# Substitutions in a minibinder against molybdenum cofactor guanylyltransferase

The target is molybdenum cofactor guanylyltransferase: MILGVVLAGGQSSRFGSDKALATLGGRSLLSRSIGTLNAWCDEVVIAGRESGPETGTTRCISDWPAPGMGPLGGIAAGLRHANENRFDSVLTCSVDSFDLPADLPGLLANPPCFLGDQPVIGHWPANAASVVETILASDSKHSMREFAEAIGATNVKSGAKPANINTPADLAAAEKRNGI

The starting design is a helical minibinder of 93 residues: SRRMEEIMERIEELIEELKENGASIELIEEAASFADDSADYANRLPNRTQAEEDLMWAAFDLHFYLKNEDVEYDDLLEYMEEMRDATEAVLAQ

Co-folded model of the target and the binder:
Amino acid sequence: MILGVVLAGGQSSRFGSDKALATLGGRSLLSRSIGTLNAWCDEVVIAGRESGPETGTTRCISDWPAPGMGPLGGIAAGLRHANENRFDSVLTCSVDSFDLPADLPGLLANPPCFLGDQPVIGHWPANAASVVETILASDSKHSMREFAEAIGATNVKSGAKPANINTPADLAAAEKRNGI
Amino acid sequence: SRRMEEIMERIEELIEELKENGASIELIEEAASFADDSADYANRLPNRTQAEEDLMWAAFDLHFYLKNEDVEYDDLLEYMEEMRDATEAVLAQ
């Protein structure tokens, strides 16, 4: 069983508003991310965001151990939830990411692995929780590299880089590129 | 390569600006964009050497830090110095 995790605990400073609620073709970035992972995963949760009208019936979990831990905070929360609920692995994406490869499940079929273009898009075995918890409990940097190397994660290349939505201009470009 | 020399020049400028003026909002935004662009460039290199792989990761880590965490001077300097050192290693090969 695979748990899908939408990493929604980012800072929106360059965007000027709540990026997760920005719409693309009449659907929020958050809603699009949830929908995409629901097609591939047995359950989807949102990490780093409180429940509200925009999250619908999708469960929200808090970043572990606290907000402001970088992407590892949401990954750790997802892995802890997976262990508590007997999932075998976690598939993560960021709310910032758009246009995920349609063949992502095939590309990331063998955890531990991640997309080289955006390492926060990855497939992590549930037993990796202790590794990420150790990194986050230390005084060291919250390094994605340290996590990926410690668990032996494979860097997977895709044919196209998923769009990364950081600014309103990025959103407008994504709308134009996708004919919306 | 010329692009790698430009990356080296830019990271050194950002480190000097950090040391002179601290972690201003403008510096953080410039560094975050620079780190993202540098990681993208390194990730697209064919048959990456170890030094190029080190640079790719240093740039990703700097980008993730600036995007997701409360910025502190000593931590930002450490991330930037790691990226500078990785860039230097690529240029030396």

The site on the target is made largely of loops. It includes nonpolar residues (P71, F114, P119, V120, M144, A148), several glycines, the acids D96 and D117, and the bases R14, K141, R145, K157 and K161. The binder faces it mainly with helix 3, flanked by helices 2 and 4.

All structures and binding effects here, however plausible, are computed rather than measured. Each mutant carries one substitution in the binder and is compared with the baseline, the best design so far.

## D70E

Would D70E help or hurt the interaction with the target?

Result: Neither, really, according to the prediction. Binder D70 sits in a loop and only grazes target Q11. The longer glutamate keeps the charge but finds no lasting partner, and the starting design remains the baseline.

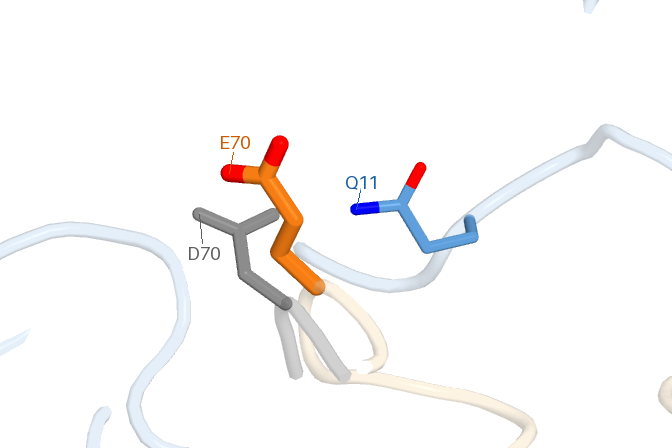
D70E near target Q11, with the old side chain in gray, the new one in orange and target residues in blue. Throughout, dashed lines are the polar contacts of just the one model drawn; the text goes by what most predictions agree on, which may be fewer bonds.

## W57Y

How, does W57Y change binding?

Result: It severely erodes predicted binding. On helix 3, binder W57 lies against target F114, P119, M144, R145 and A148. With tyrosine, the binder cannot be placed reliably on the target. The smaller ring presumably fails to cover this broad patch, and W57 stays.

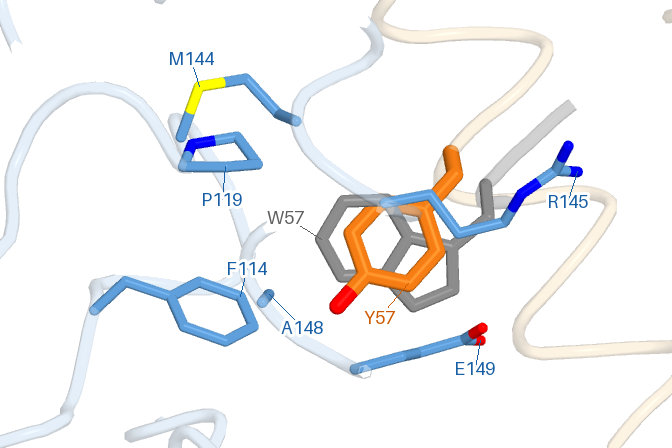
W57Y among target F114, P119, M144, R145 and A148.

## A89E

What verdict would you give A89E?

Result: Neutral; modelled binding is flat. Neither alanine nor glutamate at this helix 4 position keeps in contact with the target, so the added charge seems to have nothing to act on. A89 is retained.

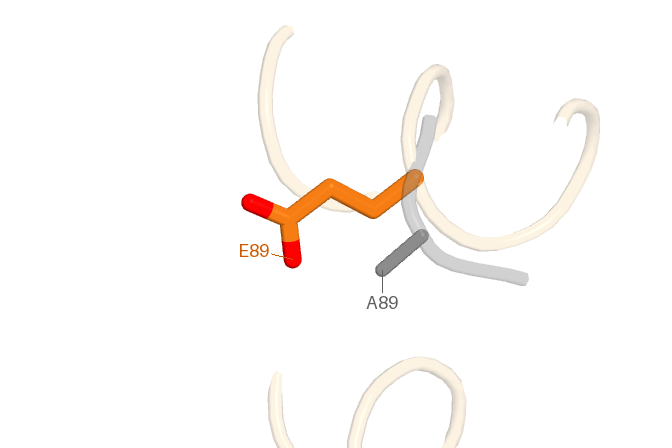
A89E, with no target residue near enough to be drawn.

## D61N

How does the D61N mutant compare with the baseline?

Result: It probably matches it in predicted binding. Binder D61, on helix 3, hydrogen-bonds to target S143 and the backbone of M144, whereas asparagine merely brushes S143. Elsewhere, binder I28, E29 and F60 gain packing while F64 and N68 lose some. The hydrogen bonds may be dispensable, or their loss may be offset. The baseline keeps D61.

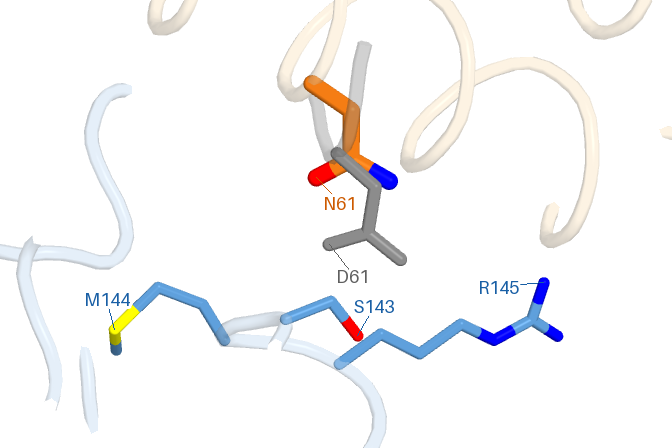
D61N beside target S143, M144 and R145.

## S33L

Up, down or flat: where does S33L take binding?

Result: Flat, as computed. Binder S33, on helix 2, scarcely reaches target R14, while leucine rests against it. Touching a flexible arginine at the rim of the site apparently adds little, and the substitution is set aside.

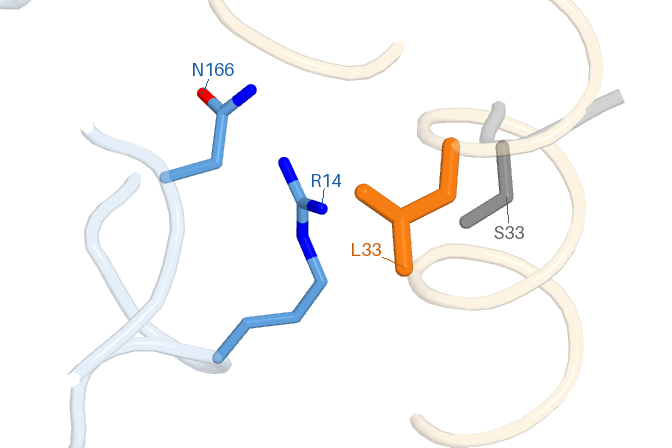
S33L with target R14 and N166.

## R48A

Does R48A help or hurt the interaction?

Result: Neither; predicted binding is about the same. Binder R48, in the loop before helix 3, holds a positive charge near the positive target K157, and alanine removes that pairing. Binder N43 gains a backbone hydrogen bond and E78 a salt bridge, but F64 and N68 lose packing. Relieving the apparent repulsion brings no net benefit, so R48 stays.

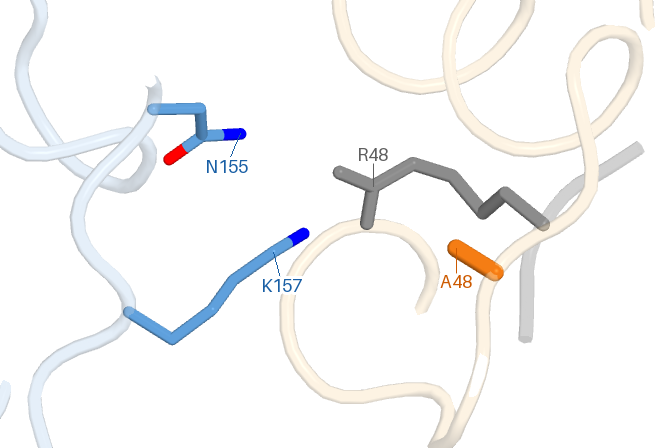
R48A near target N155 and K157.

## W57Q

Briefly, what does W57Q do to binding?

Result: It sharply erodes modelled binding. As with tyrosine, no trustworthy arrangement of the complex emerges. Glutamine can donate a hydrogen bond, as tryptophan can, but has no wide face to lay against target F114, P119 and M144. Both mutants suggest that the large indole ring is what counts, and the baseline keeps it.

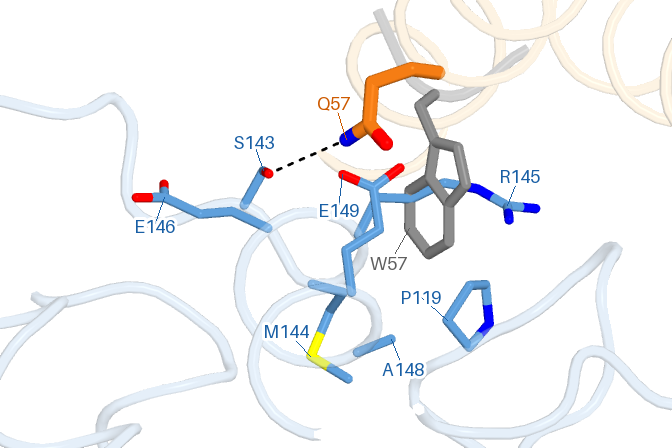
W57Q with nearby target residues, including P119, M144, R145 and A148.

## D40V

What is your verdict on D40V?

Result: Favourable; predicted binding goes up by a large margin. Binder D40, on helix 2, forms a salt bridge with target K161. Valine gives that up and packs against both K161 and D117 of the target.

A likely explanation is that aspartate pays for its salt bridge by sitting near another acid and shedding bound water. Valine avoids those costs and supplies a compact nonpolar surface. The D40V mutant becomes the baseline.

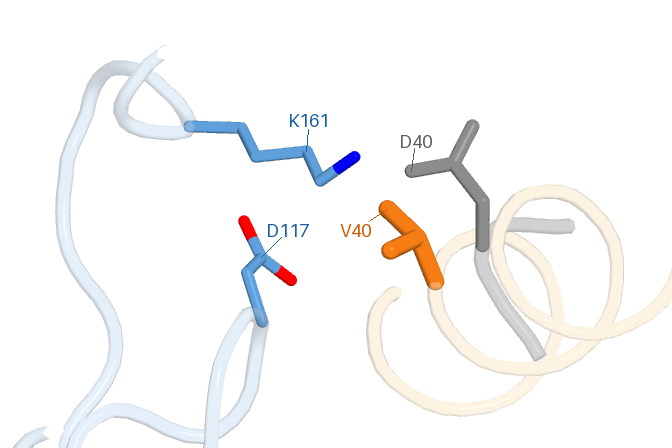
D40V beside target D117 and K161.

## R44P

How does R44P fare against this baseline?

Result: It is predicted to underperform it badly. Binder R44, on helix 2, makes a salt bridge with target D117, while proline only skims target N155 and K157. Binder V40, N43 and F64 also lose contacts, although D61 gains a hydrogen bond. Proline lacks both the charge and a backbone NH, so it may distort the helix as well as break the bridge. R44 is kept.

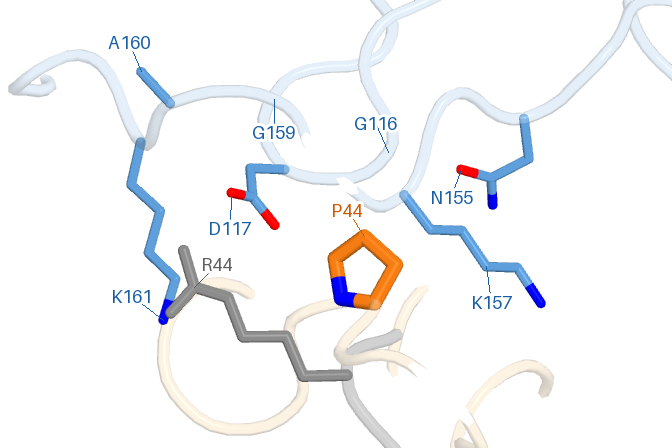
R44P with target residues including D117, N155, K157 and K161.

## R48D

Does binding go up, go down or stay flat with R48D?

Result: Far down, in the prediction. An acid might seem a natural partner for target K157, but binder D48 makes no stable target contact. Despite gains at F60 and D61, the binder loses its D36 salt bridge to target K161, its V40 packing against target D117 and its K67 backbone bond to target Q11.

Since alanine is tolerated in the starting design, the harm probably comes from adding aspartate rather than removing arginine. The local contacts do not show why. R48 stays.

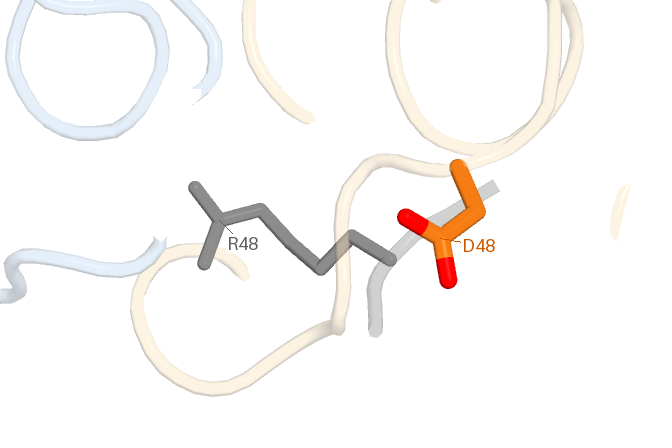
R48D, with the old binder overlaid on the new pose and no target residue close enough to be drawn.

## R48K

Would R48K help or hurt?

Result: Neither, as modelled. Lysine keeps a positive charge near target K157, and binder N43 picks up some packing against that residue. The loop accepts either base, and the baseline is unchanged.

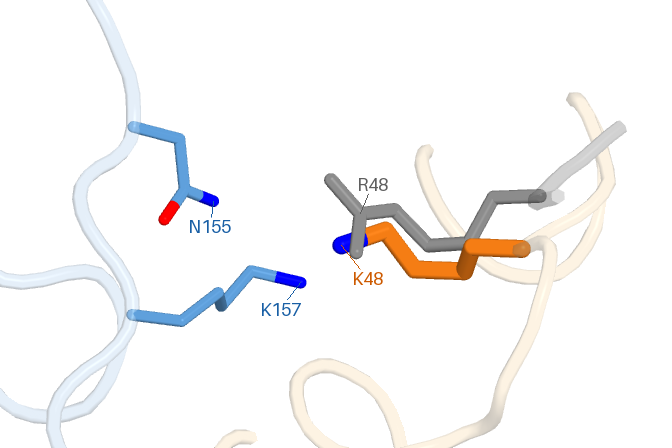
R48K near target N155 and K157.

## F60I

In short, how does F60I alter binding?

Result: It erodes predicted binding. On helix 3, binder F60 spreads across target G116, D117 and P119, but isoleucine reaches only P119. Binder W57 also loses its packing on that proline, and binder K67 its backbone bond to target Q11. A flat ring seems to cover this target loop better than a shorter, branched chain, so F60 remains.

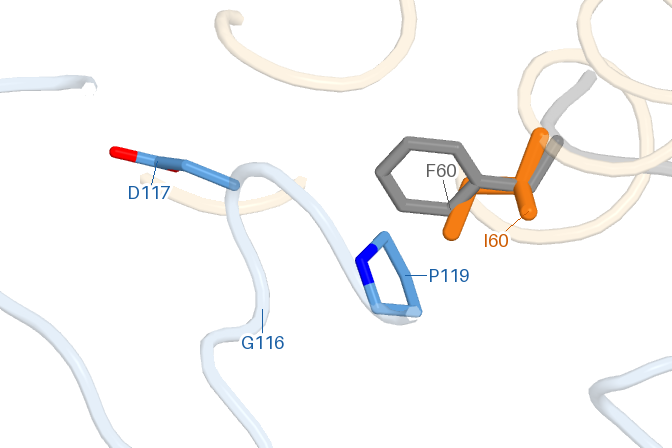
F60I with target G116, D117 and P119.

## F64Y

What verdict does F64Y earn?

Result: Neutral; computed binding is flat. Either ring at this helix 3 position nestles against target P71, P119, V120 and M144. Tyrosine adds a hydrogen bond to the backbone of target V120, which may only repay the cost of taking its hydroxyl out of water. F64 is retained.

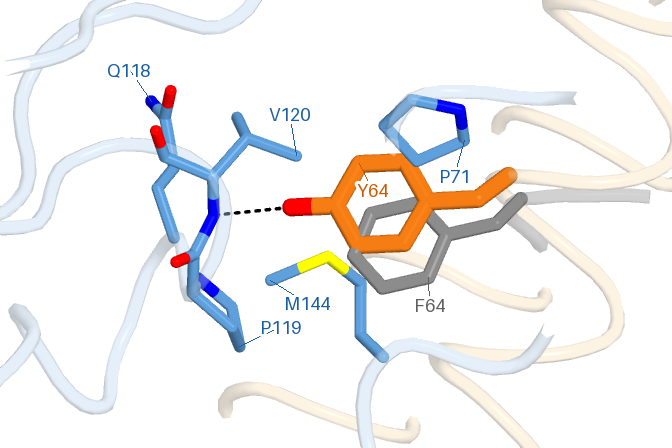
F64Y among target P71, Q118, P119, V120 and M144.

## D54Q

How does D54Q measure up to the baseline?

Result: It probably falls short in predicted binding. Binder D54, early in helix 3, forms a salt bridge with target R145. Glutamine still hydrogen-bonds to the arginine but carries no charge, which suggests that the electrostatic attraction matters here. D54 stays.

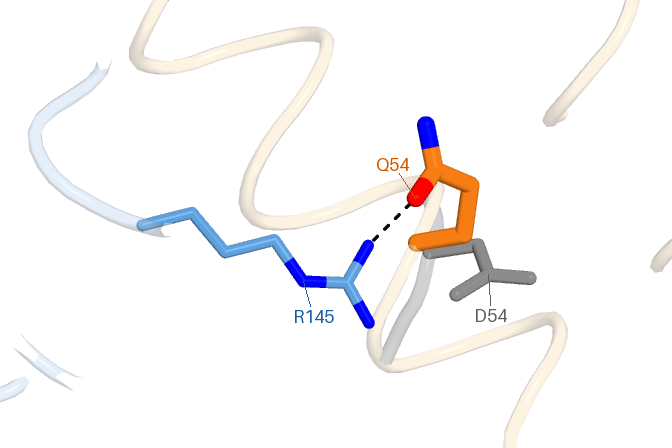
D54Q beside target R145.

## N43Y

Up, down or flat for N43Y?

Result: Down, by the prediction. Binder N43, on helix 2, touches target G116 and hydrogen-bonds to target D117 and N155. Tyrosine preserves the G116 and N155 contacts but trades the D117 bond for packing. The small amide may suit this polar spot better, and gains at binder D61 and E69 evidently do not compensate. N43 is kept.

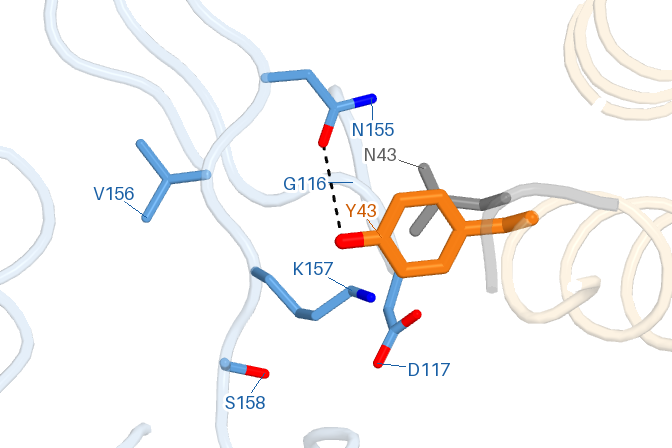
N43Y with target residues including G116, D117, N155 and K157.

## N68W

Would N68W help or hurt the interaction?

Result: Help; predicted binding improves. Binder N68, at the end of helix 3, rests on target G70 and P71. Tryptophan keeps those contacts, extends over target G9 and G10, and adds a backbone hydrogen bond with target Q11. Glycines leave the main chain exposed, plausibly offering a surface on which a broad ring can lie. N68W joins D40V in the baseline.

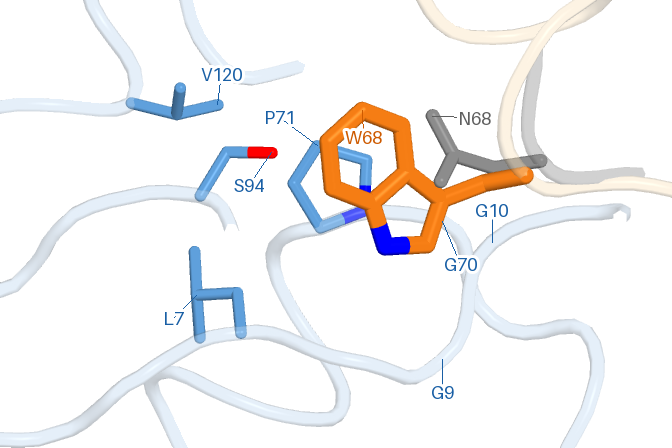
N68W with target residues including G9, G10, G70 and P71.

## F64Y with W68 present

How does F64Y change binding now that the binder carries W68?

Result: It leaves modelled binding as is. Tyrosine again keeps the ring's packing and bonds to the backbone of target V120. Binder D61 also gains hydrogen bonds to target S143 and M144, yet these extra polar contacts bring no clear advantage. F64 stays.

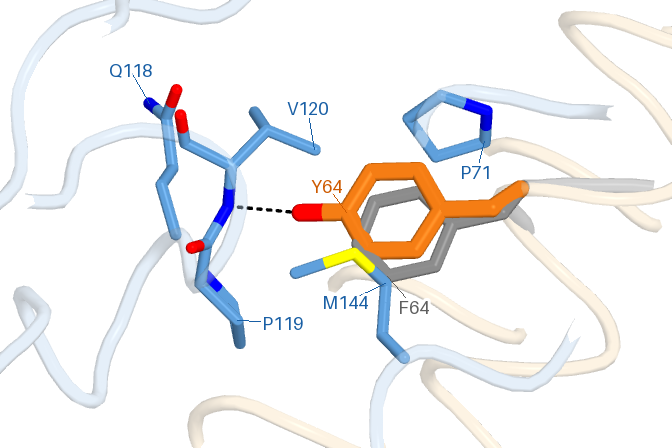
F64Y in the W68 binder, with target P71, Q118, P119, V120 and M144.

## D70E with V40 and W68 present

What verdict would you give D70E on this baseline?

Result: Neutral; predicted binding holds level. Binder D70 now hydrogen-bonds to target Q11, which glutamate only brushes. Binder H63 and K67 lose bonds to target N164, while binder D61 and E69 gain bonds to target S143 and H142, respectively. These shifts may cancel, and D70 is retained.

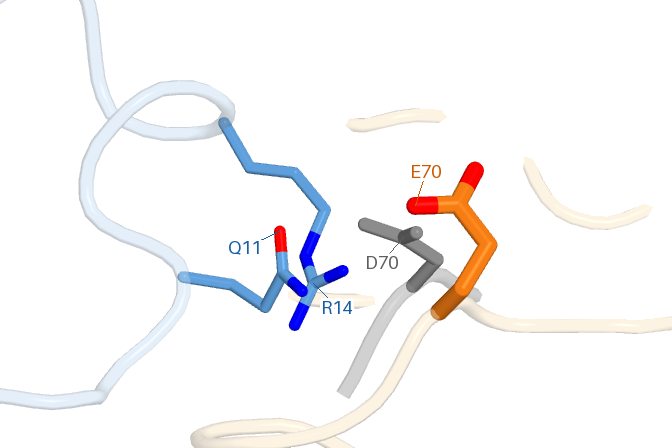
D70E near target Q11 and R14.

## What this target wants from a binder

The best design carries D40V and N68W: SRRMEEIMERIEELIEELKENGASIELIEEAASFADDSAVYANRLPNRTQAEEDLMWAAFDLHFYLKWEDVEYDDLLEYMEEMRDATEAVLAQ

It is predicted to bind far better than the starting design, and its interface is modelled with confidence.

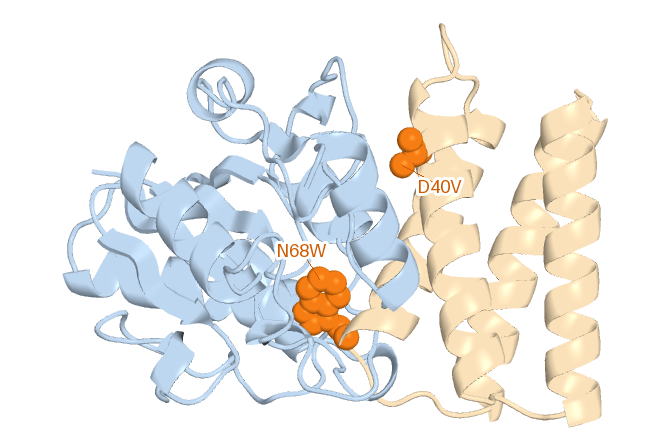
The whole final complex, with the target in pale blue, the binder in pale orange and the side chains from D40V and N68W as orange spheres.

The predictions favour a row of aromatic residues along binder helix 3. Position 57 wants tryptophan against the patch around target F114 and M144, and position 60 prefers phenylalanine to isoleucine over target G116, D117 and P119. Position 64 accepts phenylalanine or tyrosine, while tryptophan at 68 extends the row onto the target's glycines.

Around that row, they favour a compact nonpolar valine at binder position 40, with asparagine at 43 and arginine at 44 engaging target D117, and an acid at 54 facing target R145. Salt bridges need judging in their surroundings, since the one at binder position 54 appears useful while the one at 40 is better traded for packing. Binder D36, K67 and E82 also form salt bridges, but no mutant tests them directly.

The substitutions tried at binder positions 33, 61, 70 and 89 make little predicted difference, as do alanine and lysine at 48. The predictions weigh against shrinking W57 or F60, neutralising D54, and placing tyrosine at 43, proline at 44 or aspartate at 40 or 48.